One leucine stood out on this target. It sat on a helix, and five separate side chains of the starting binder leaned on it. The target was an antirestriction protein, one of a class that helps mobile DNA escape a bacterial host's restriction enzymes; the sequence used may be only one domain of it. The binder was a 79-residue helical miniprotein.

Target sequence: MKQTFGQVFNTHPLLETHFYNMADRVSGGDYKGGSWNDSEPSEGVLYAKLNSPQEKIKATNPAAYVETEVSTDAFSIVVNLYFWSDLSFQLTGELKELAIKRFHALRDWAVNEHPDAGDIYQLTD

Starting binder: DEDFERQYERYRDLFRLLIDFFRDDEEAYRELVFIKRIVEDRVDSVKTDEERRDFFSSMDRFFRIFAEDNGDRILRILQ

Structure prediction before any mutation:
């Protein structure tokens, strides 16, 4: 069954808080807010997409010494990947399984199909 | 703010109680510990009345859903 971010956050409301905190951390504070909408660019590939007047946002991968300015869509994908990765390491059961599934589907599509695949790969490696 | 801190303390105590109660249920335990961390990371940045309302409402909803999902375990232990 396909679950939207709205459905996930309705059943797990504090995960929404975690998602926004992740966006702030990934950007090192450059993220200034906006609305997030479900996006499905390919069947089974789901992410929350940031709708913001910012066209570019800084994103970081401190472990790989990467700090770069990326498109807002690439930033969205990176935040989603970090969010699901964290859930997959911290939780068990159905939510862990969902997190693993969402992470791999999104990352596989993004690094092979997205116009900013290189940036996404560097930020999530 | 004394009212915010008093109300938050009740939730903190509830997390502590439930974490101990579900210590042997790995799924419930990990969820409680993880959500408690999210709450602790957020609490110092909750400033406006709207933010405070949303913060406590989210915790109320979490505990309601948690109790629904784990109520059978609680009932078995009490019996």
């Amino acid at each position: 069954m396909k679950q939207t971010f709205g459905q996930v956050f309705n059943t797990h409301p504090l995960l929404e808080t975690h998602f926004y905190n992740m966006a702030d951390r990934v950007s090192g504070g450059d993220y200034k807010g906006g609305s997030w909408n479900d996006s499905e660019p390919s069947e089974g590939v789901l992410y929350a997409k940031l709708n913001s007047p910012q066209e570019k946002i800084k994103a970081t991968n401190p472990a790989a010494y990467v700090e770069t300015e990326v498109s807002t869509d690439a930033f969205s994908i990176v935040v989603n990947l970090y969010f699901w990765s964290d859930l997959s390491f911290q939780l068990t059961g159905e939510l862990k399984e969902l997190a693993i599934k969402r992470f791999h589907a999104l990352r596989d599509w993004a690094v092979n199909e997205h116009p900013d695949a290189g940036d996404i790969y560097q930020l999530t490696d | 703010d004394e009212d915010f801190e008093r109300q938050y303390e009740r939730y903190r105590d509830l997390f502590r109680l439930l974490i101990d109660f579900f210590r042997d249920d790995e799924e419930a335990y990990r969820e409680l510990v993880f959500i408690k961390r999210i709450v602790e990371d957020r609490v110092d940045s909750v400033k406006t009345d709207e933010e405070r309302r949303d913060f406590f409402s989210s915790m109320d909803r979490f505990f309601r859903i948690f109790a629904e999902d784990n109520g059978d375990r609680i009932l078995r232990i009490l019996q």

That leucine is the target's L14. In the starting model it was met by the binder's I35, I38, V39, S58 and F62. Next door, binder F34 lay across target L15, H18, L87, Q90 and L91, while binder I65 and R61 reached the T11/P13 end. Charge framed the greasy middle: binder R37 paired with target D86, and binder R30 and E26 touched target T92 at the far edge.

Everything here is computed, not measured: each effect comes from how a structure prediction model scored the interface. Whether any of these proteins really binds is unknown. Each mutant was built on the template, meaning the best design so far, and was compared with it.

## Mutant 1: F34->H

With F34->H, the association of this binder with the target seemed to deteriorate badly, as predicted. F34 sits on the binder's helix 2, and its ring had covered target L15, H18, L87, Q90 and L91. The model could not place the histidine with any confidence, so there were no new contacts to read. Histidine is smaller and more polar than phenylalanine, which probably suits a leucine-lined pocket less well. The template stayed as it was.

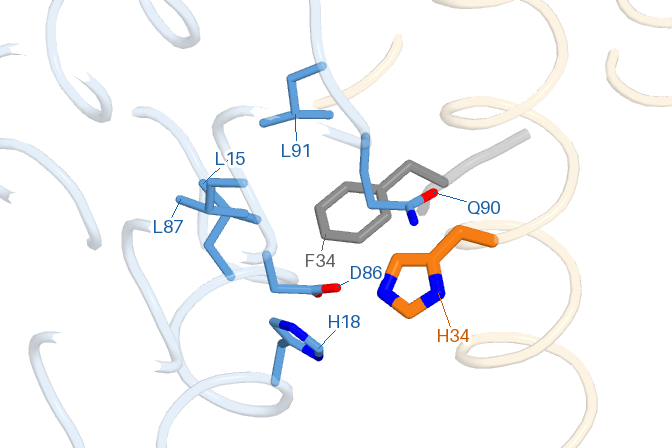
Close-up of F34->H, with the old side chain in gray, the new one in orange and target residues including L15, H18, L87, Q90 and L91 in blue. Only one of the repeated predictions is pictured each time, with dashes for its possible hydrogen bonds; the text follows the consensus of the predictions, so the two can differ.

## Mutant 2: E27->I

Per the model, E27->I probably lowered affinity for the target, by a plain margin. E27 is near the start of helix 2, at the rim, where it had only grazed target T92, G93 and E94. Isoleucine still grazed T92 and G93 but no longer came near E94. Contacts this faint don't really explain the drop. One guess is that a greasy side chain gained little at such an exposed edge. The template was kept.

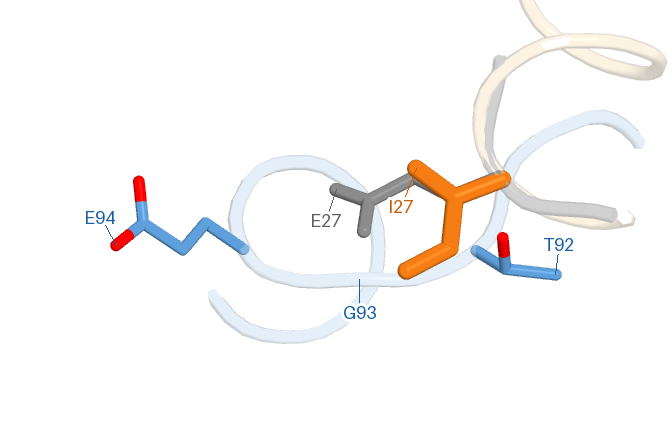
Close-up of E27->I beside target T92, G93 and E94.

## Mutant 3: R37->Y

Our model estimated that R37->Y left binding about where it was. R37, on helix 2, had made a salt bridge with target D86. The tyrosine gave that up and made only light contact with target H18 and R25. Elsewhere, the binder's own D41 picked up a salt bridge with target R25, and one ion pair may have roughly paid for the other. With no gain to bank, the template still carried R37.

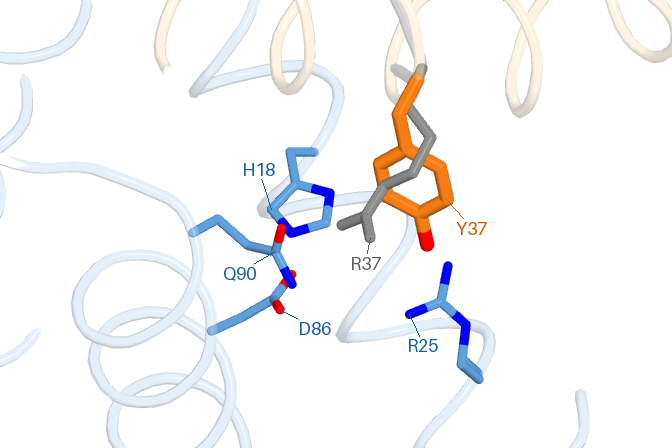
Close-up of R37->Y with target H18, R25, D86 and Q90.

## Mutant 4: D54->Y

Note on D54->Y: predicted binding went up, by a clear step. D54 is on helix 3 and had no steady contact with the target. The tyrosine formed a hydrogen bond to target E16, and binder D41 gained a salt bridge with target R25. A likely reason is that tyrosine can hydrogen bond to an acidic residue without bringing a negative charge of its own, as aspartate does. This replacement was carried forward, so the template now had Y54.

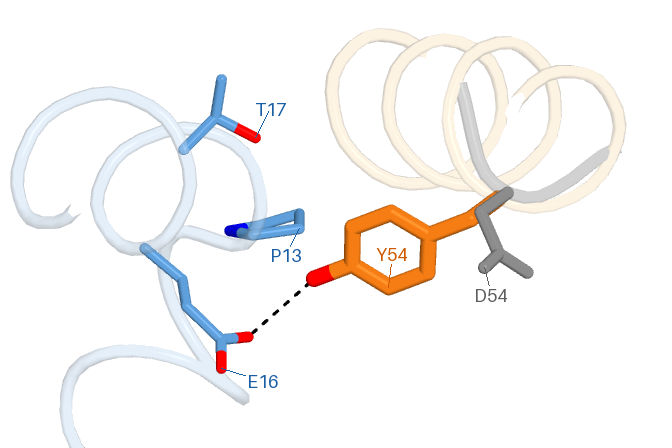
Close-up of D54->Y with target P13, E16 and T17.

## Mutant 5: F34->V

The F34->V variant's predicted binding to the target fell far short of the running best. This was the same helix 2 position as in the first mutant, still covering target L15, H18, L87, Q90 and L91 in the template. Valine is greasy, so polarity can't be the complaint here. It is much smaller than phenylalanine, though, and probably left part of that surface uncovered. Its position was not modelled confidently, so that remains an inference. F34 stayed.

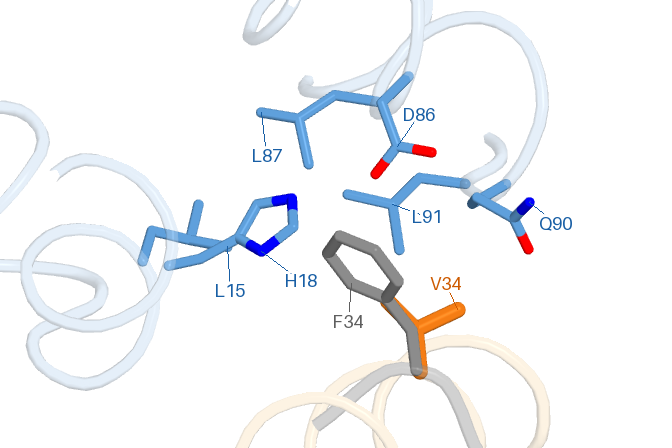
Close-up of F34->V with target L15, H18, D86, L87, Q90 and L91.

## Mutant 6: F34->R plus Y54->V

F34->R and Y54->V together on the binder: predicted binding was far down vs. the running best. The pair removed the ring over target L15, H18, L87, Q90 and L91, and also the tyrosine that hydrogen bonded to target E16. Neither new side chain could be placed reliably. A charged arginine among leucines is an obvious suspect, but valine can't make tyrosine's hydrogen bond either, and this mutant doesn't separate the two. Both replacements were dropped.

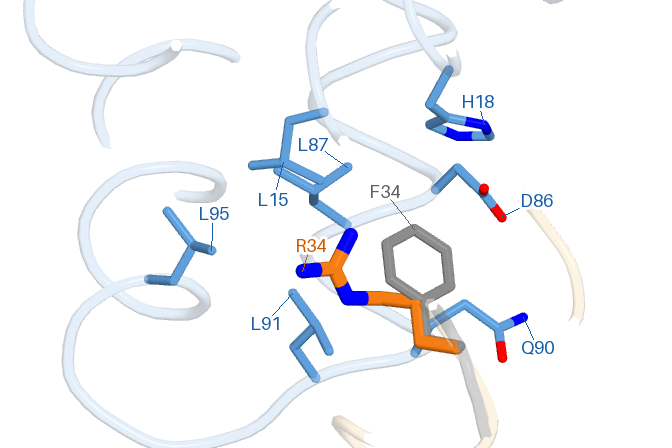
Close-up of F34->R, laid onto the earlier design's pose, with target L15, H18, L87, Q90, L91 and L95 among the residues drawn.

## Mutant 7: F34->A

With F34->A, the association of this binder with the target seemed to deteriorate, and the predicted loss was large. Alanine keeps the helix happy but has almost no side chain to set against target L15, H18, L87, Q90 and L91. The likeliest reading is simply lost greasy surface, in line with the valine result. Again the model gave no trustworthy placement, so there were no replacement contacts to weigh. The template kept its phenylalanine.

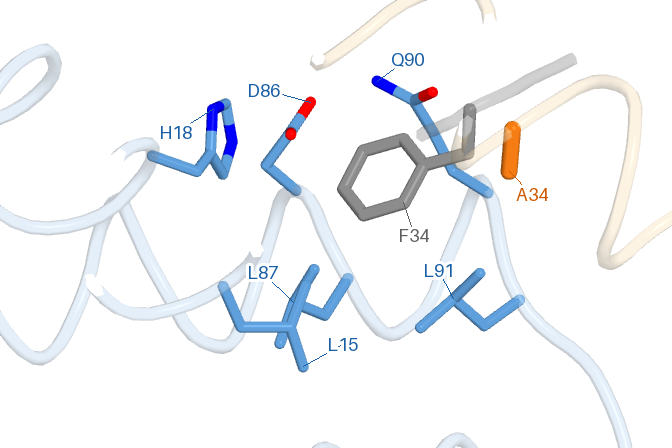
Close-up of F34->A with target L15, H18, D86, L87, Q90 and L91.

## Mutant 8: F62->K

Per the model, F62->K probably lowered affinity for the target, and by a lot. F62 is on helix 3, where its ring rested against target L14. The lysine had no dependable position in the model. Its positive charge would be poorly matched to a leucine, which offers nothing to pair with, and that is probably a good part of the cost. F62 remained in the template.

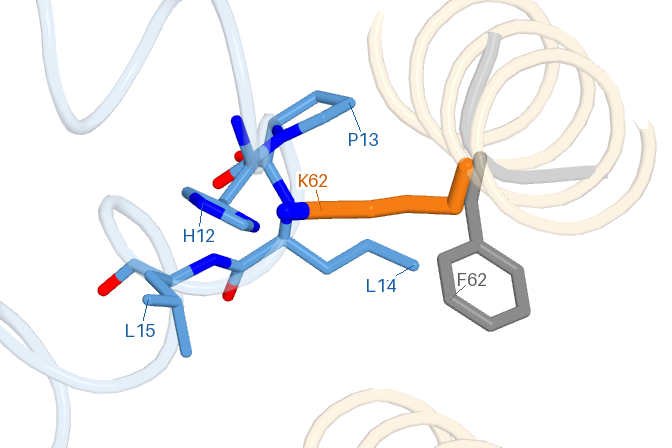
Close-up of F62->K, laid onto the earlier design's pose, with target H12, P13, L14 and L15.

## Mutant 9: R30->F

Our model estimated that R30->F diminished binding, plainly though not drastically. R30 lies early in helix 2 and had packed against target T92. The phenylalanine packed against the same threonine, and binder I65 even gained a contact with target T11. On paper that looks no worse, so the contacts don't account for the drop. Arginine's charge may simply suit this edge better than an exposed ring. The template kept R30.

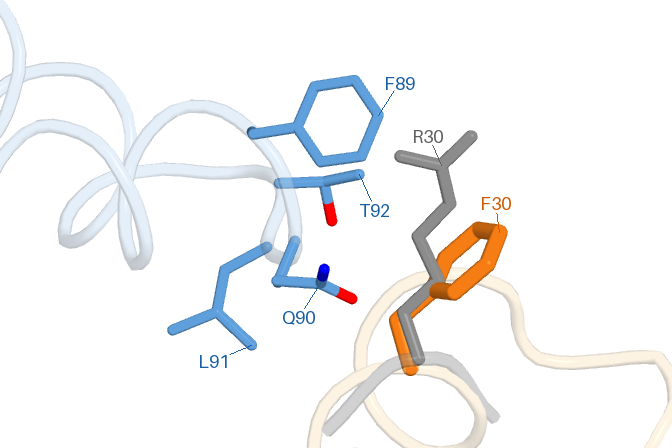
Close-up of R30->F with target F89, Q90, L91 and T92.

## Mutant 10: F34->Q

Note on F34->Q: predicted binding went down, steeply. Glutamine has some length, but it is polar and has no ring. It replaced a side chain that had covered target L15, H18, L87, Q90 and L91, and the model had no confident place for it. One might hope for a glutamine pairing with target Q90, but nothing in the prediction supported that. Putting a polar group against several leucines was probably the problem. The template was unchanged.

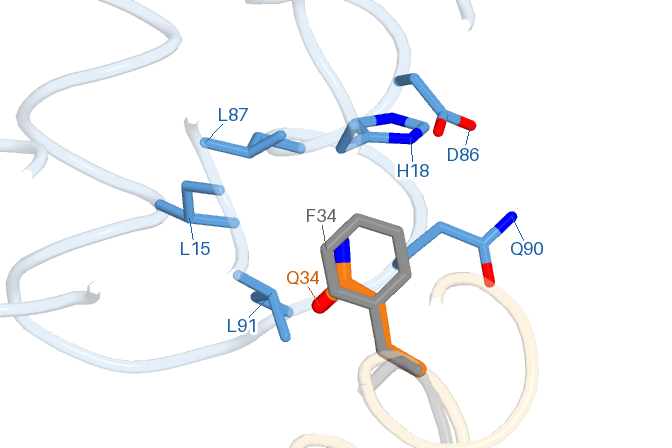
Close-up of F34->Q, laid onto the earlier design's pose, with target L15, H18, D86, L87, Q90 and L91.

## Mutant 11: I38->R

The I38->R variant's predicted binding to the target underperformed the running best by a wide margin. I38 is one helical turn on from F34, and in the template it packed on target T17 and H18. Arginine is longer and charged, and the model could not settle it there. A bulky positive group probably fits badly where a compact greasy one had been sitting. I38 stayed in place.

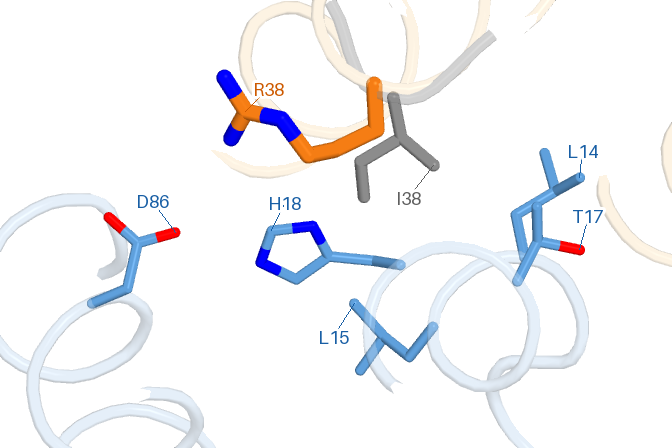
Close-up of I38->R with target L14, L15, T17, H18 and D86.

## Mutant 12: R42->L

R42->L on the binder: predicted binding was down vs. the running best, by a plain amount. R42, further along helix 2, had packed on target T17. Leucine kept that contact and added target N21, yet neighbors loosened: binder F34 lost its contact with target H18, and binder I38 lost T17. Leucine also has no charge or hydrogen-bonding group to offer a polar stretch of the target, which may have added to the cost. R42 was retained.

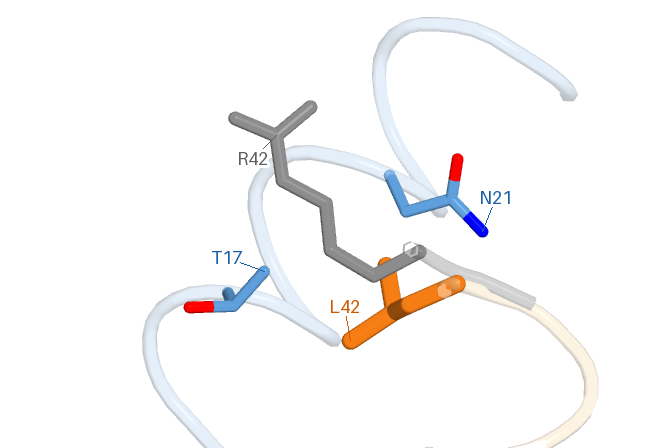
Close-up of R42->L with target T17 and N21.

## Mutant 13: S58->Y plus R61->D

With S58->Y and R61->D made together, the association of this binder with the target seemed to deteriorate sharply in the prediction. Both residues are on helix 3. S58 had packed on target L14, while R61 packed on target P13 and hydrogen bonded to both the backbone and the side chain of target N10. Neither newcomer was placed with confidence. Swapping a long positive side chain for a short negative one could well have hurt, but the bulky tyrosine could have too, and the pair can't be split. The template kept S58 and R61.

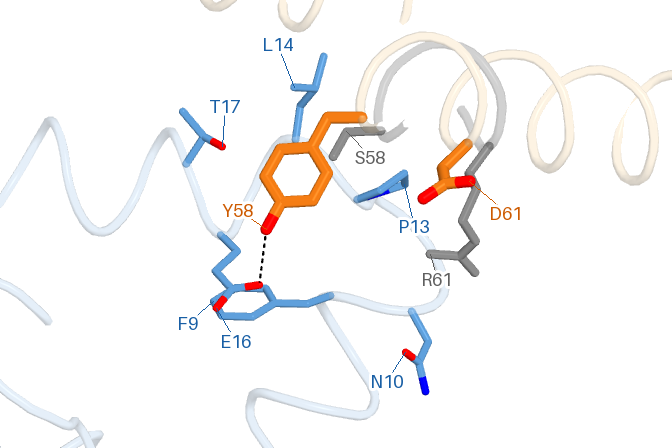
Close-up of S58->Y and R61->D with target N10, P13, L14, E16 and T17 among the residues drawn.

## Mutant 14: E26->K

Per the model, E26->K probably lowered affinity for the target, by a plain step. E26, near the start of helix 2, had only a faint contact with target T92 in the template. The lysine made the same faint contact. The charge was reversed, but nothing in the listed contacts shows why that should matter, so this one is best left unexplained. E26 stayed.

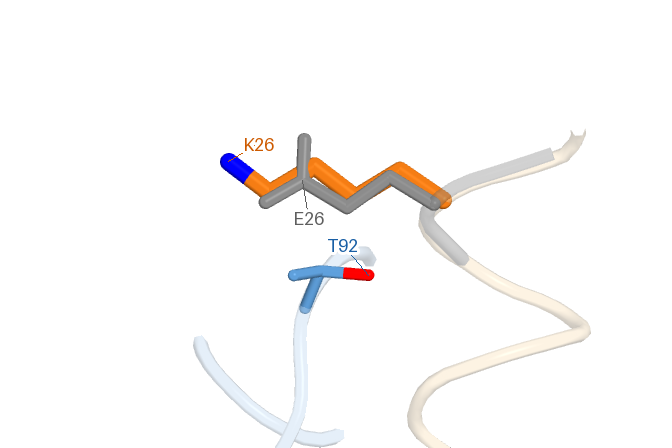
Close-up of E26->K beside target T92.

## Mutant 15: I38->V plus D41->E

Our model estimated that I38->V and D41->E, made together, boosted binding by a clear step. V38 still packed on target T17 and H18, and its backbone now hydrogen bonded to target N21. E41 kept the salt bridge with target R25 that D41 had made, and packed on N21 as well. Binder R42 joined in, with a hydrogen bond to N21 and a salt bridge with target D24. The richer polar network probably helped, though credit can't be divided between the two replacements. Both went into the template.

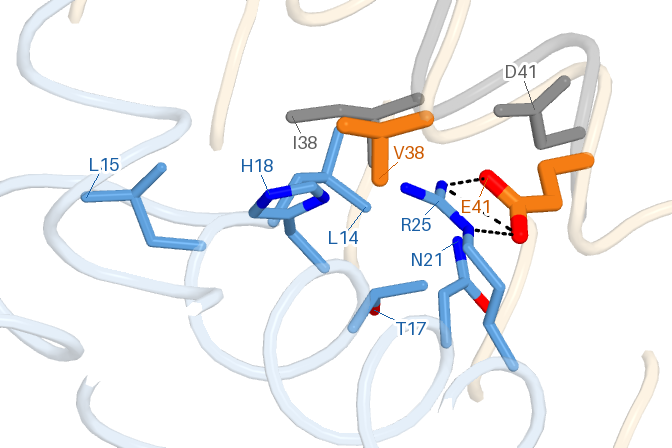
Close-up of I38->V and D41->E with target L14, L15, T17, H18, N21 and R25.

## Mutant 16: I35->M

Note on I35->M: predicted binding went up, and by a large amount. I35, on helix 2, had packed on target L14. The methionine covered both L14 and L15. There was some giving way nearby, as binder F34 let go of L15 and binder S58 let go of L14. Methionine is longer and more flexible than isoleucine and just as comfortable against leucines, which probably let one side chain serve both. M35 joined the template.

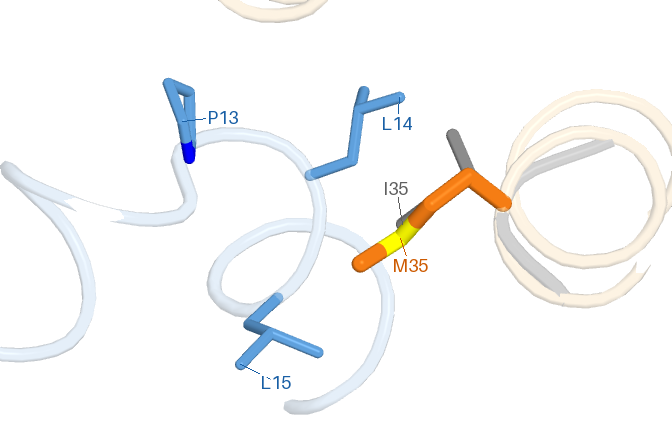
Close-up of I35->M with target P13, L14 and L15.

## Mutant 17: S58->T

The S58->T variant's predicted binding to the target paralleled the running best. By now S58 made only faint contact with target P13, L14 and T17. Threonine, one methyl group larger, packed more firmly on P13 and L14 but no longer touched T17. That small rearrangement seems to have been worth little either way. The template kept serine.

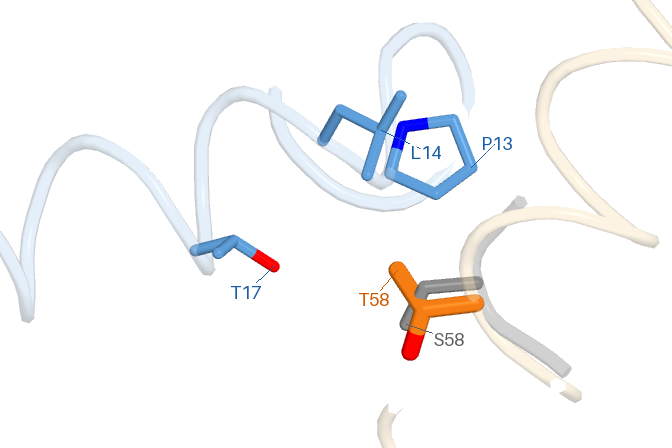
Close-up of S58->T with target P13, L14 and T17.

## Mutant 18: D13->A plus M59->I

D13->A and M59->I together on the binder: predicted binding was flat vs. the running best. D13, on helix 1, had no steady contact with the target, and neither did the alanine. M59, on helix 3, had only brushed target L14, and isoleucine did the same. Binder R61 regained a hydrogen bond to the backbone of target N10, with no visible benefit. Two near-bystanders changing little is unsurprising, although opposing small effects can't be excluded. Neither was adopted.

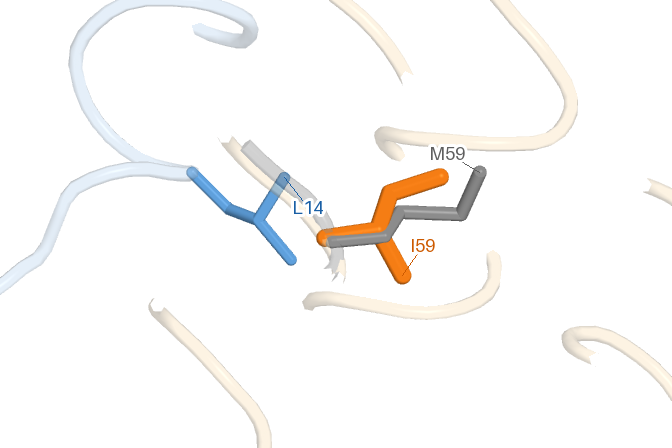
Close-up of M59->I beside target L14.

## Mutant 19: E50->A plus F62->W

With E50->A and F62->W together, the association of this binder with the target seemed to deteriorate, by a plain predicted margin. E50 had no steady target contact before or after. W62 packed on target P13 as well as L14, and other binder residues gained contacts too: R37 with target Q90, R42 with the backbone of target Y20, and I65 with target T11. More contacts, then, but a poorer prediction, and the contacts don't say why. The template kept E50 and F62.

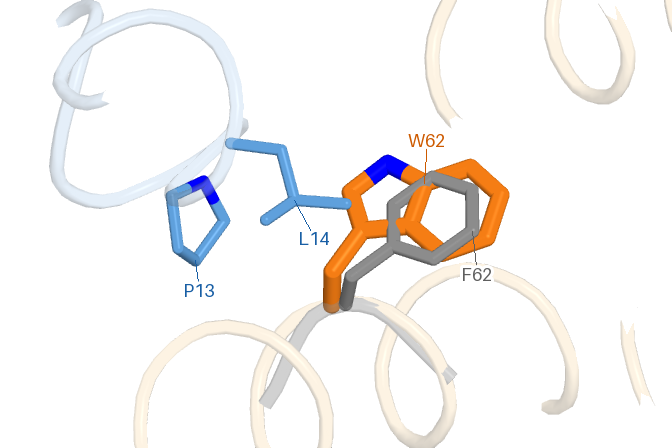
Close-up of F62->W with target P13 and L14.

## Where the template ended up

The best design overall was the template from the I35->M mutant. It carried D54->Y, I38->V, D41->E and I35->M, and was predicted to bind far better than the starting binder, with a confidently modelled interface.

Final binder: DEDFERQYERYRDLFRLLIDFFRDDEEAYRELVFMKRVVEERVDSVKTDEERRYFFSSMDRFFRIFAEDNGDRILRILQ

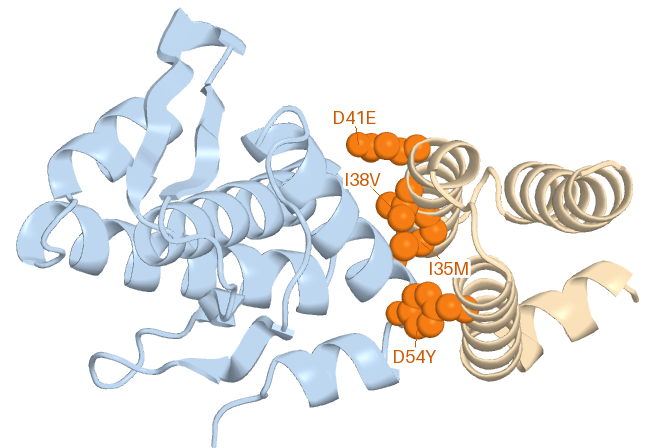
The whole final complex, with the target in pale blue, the binder in pale orange and the side chains that differ from the start shown as orange spheres.

## What this target wants from a binder

The predictions favor a greasy core set against target L14, L15, H18, L87 and L91, ringed by well-placed polar groups. Position 34 matters most clearly: keep phenylalanine. Histidine, valine, alanine and glutamine each cost a lot, as did arginine in a pair, so neither size alone nor greasiness alone seems enough. Other large aromatics were not tried there.

Position 35 favors a long, flexible, greasy side chain; methionine spanned L14 and L15. Position 38 favors a compact greasy one. Isoleucine and valine both worked there, though valine came in with D41->E, and arginine did badly. Position 62 should stay phenylalanine: lysine looked very poor, and tryptophan looked worse too, if only alongside E50->A.

Around that core, the predictions favor tyrosine at 54 to meet target E16, an acidic residue at 41 for target R25, and arginine at 42 near target N21 and D24. Keeping arginine at 61, by target N10 and P13, looks prudent, though its one replacement was tested only together with S58->Y. At the T92 edge, the original E26, E27 and R30 all outscored their single replacements, for reasons the contacts don't make clear. Positions 37 and 58 tolerated one modest change each, R37->Y and S58->T.

What to avoid is charge against the leucines, small side chains at 34, and the assumption that more contacts mean better binding. R30->F and the E50->A/F62->W pair both gained contacts and were still predicted to bind less well.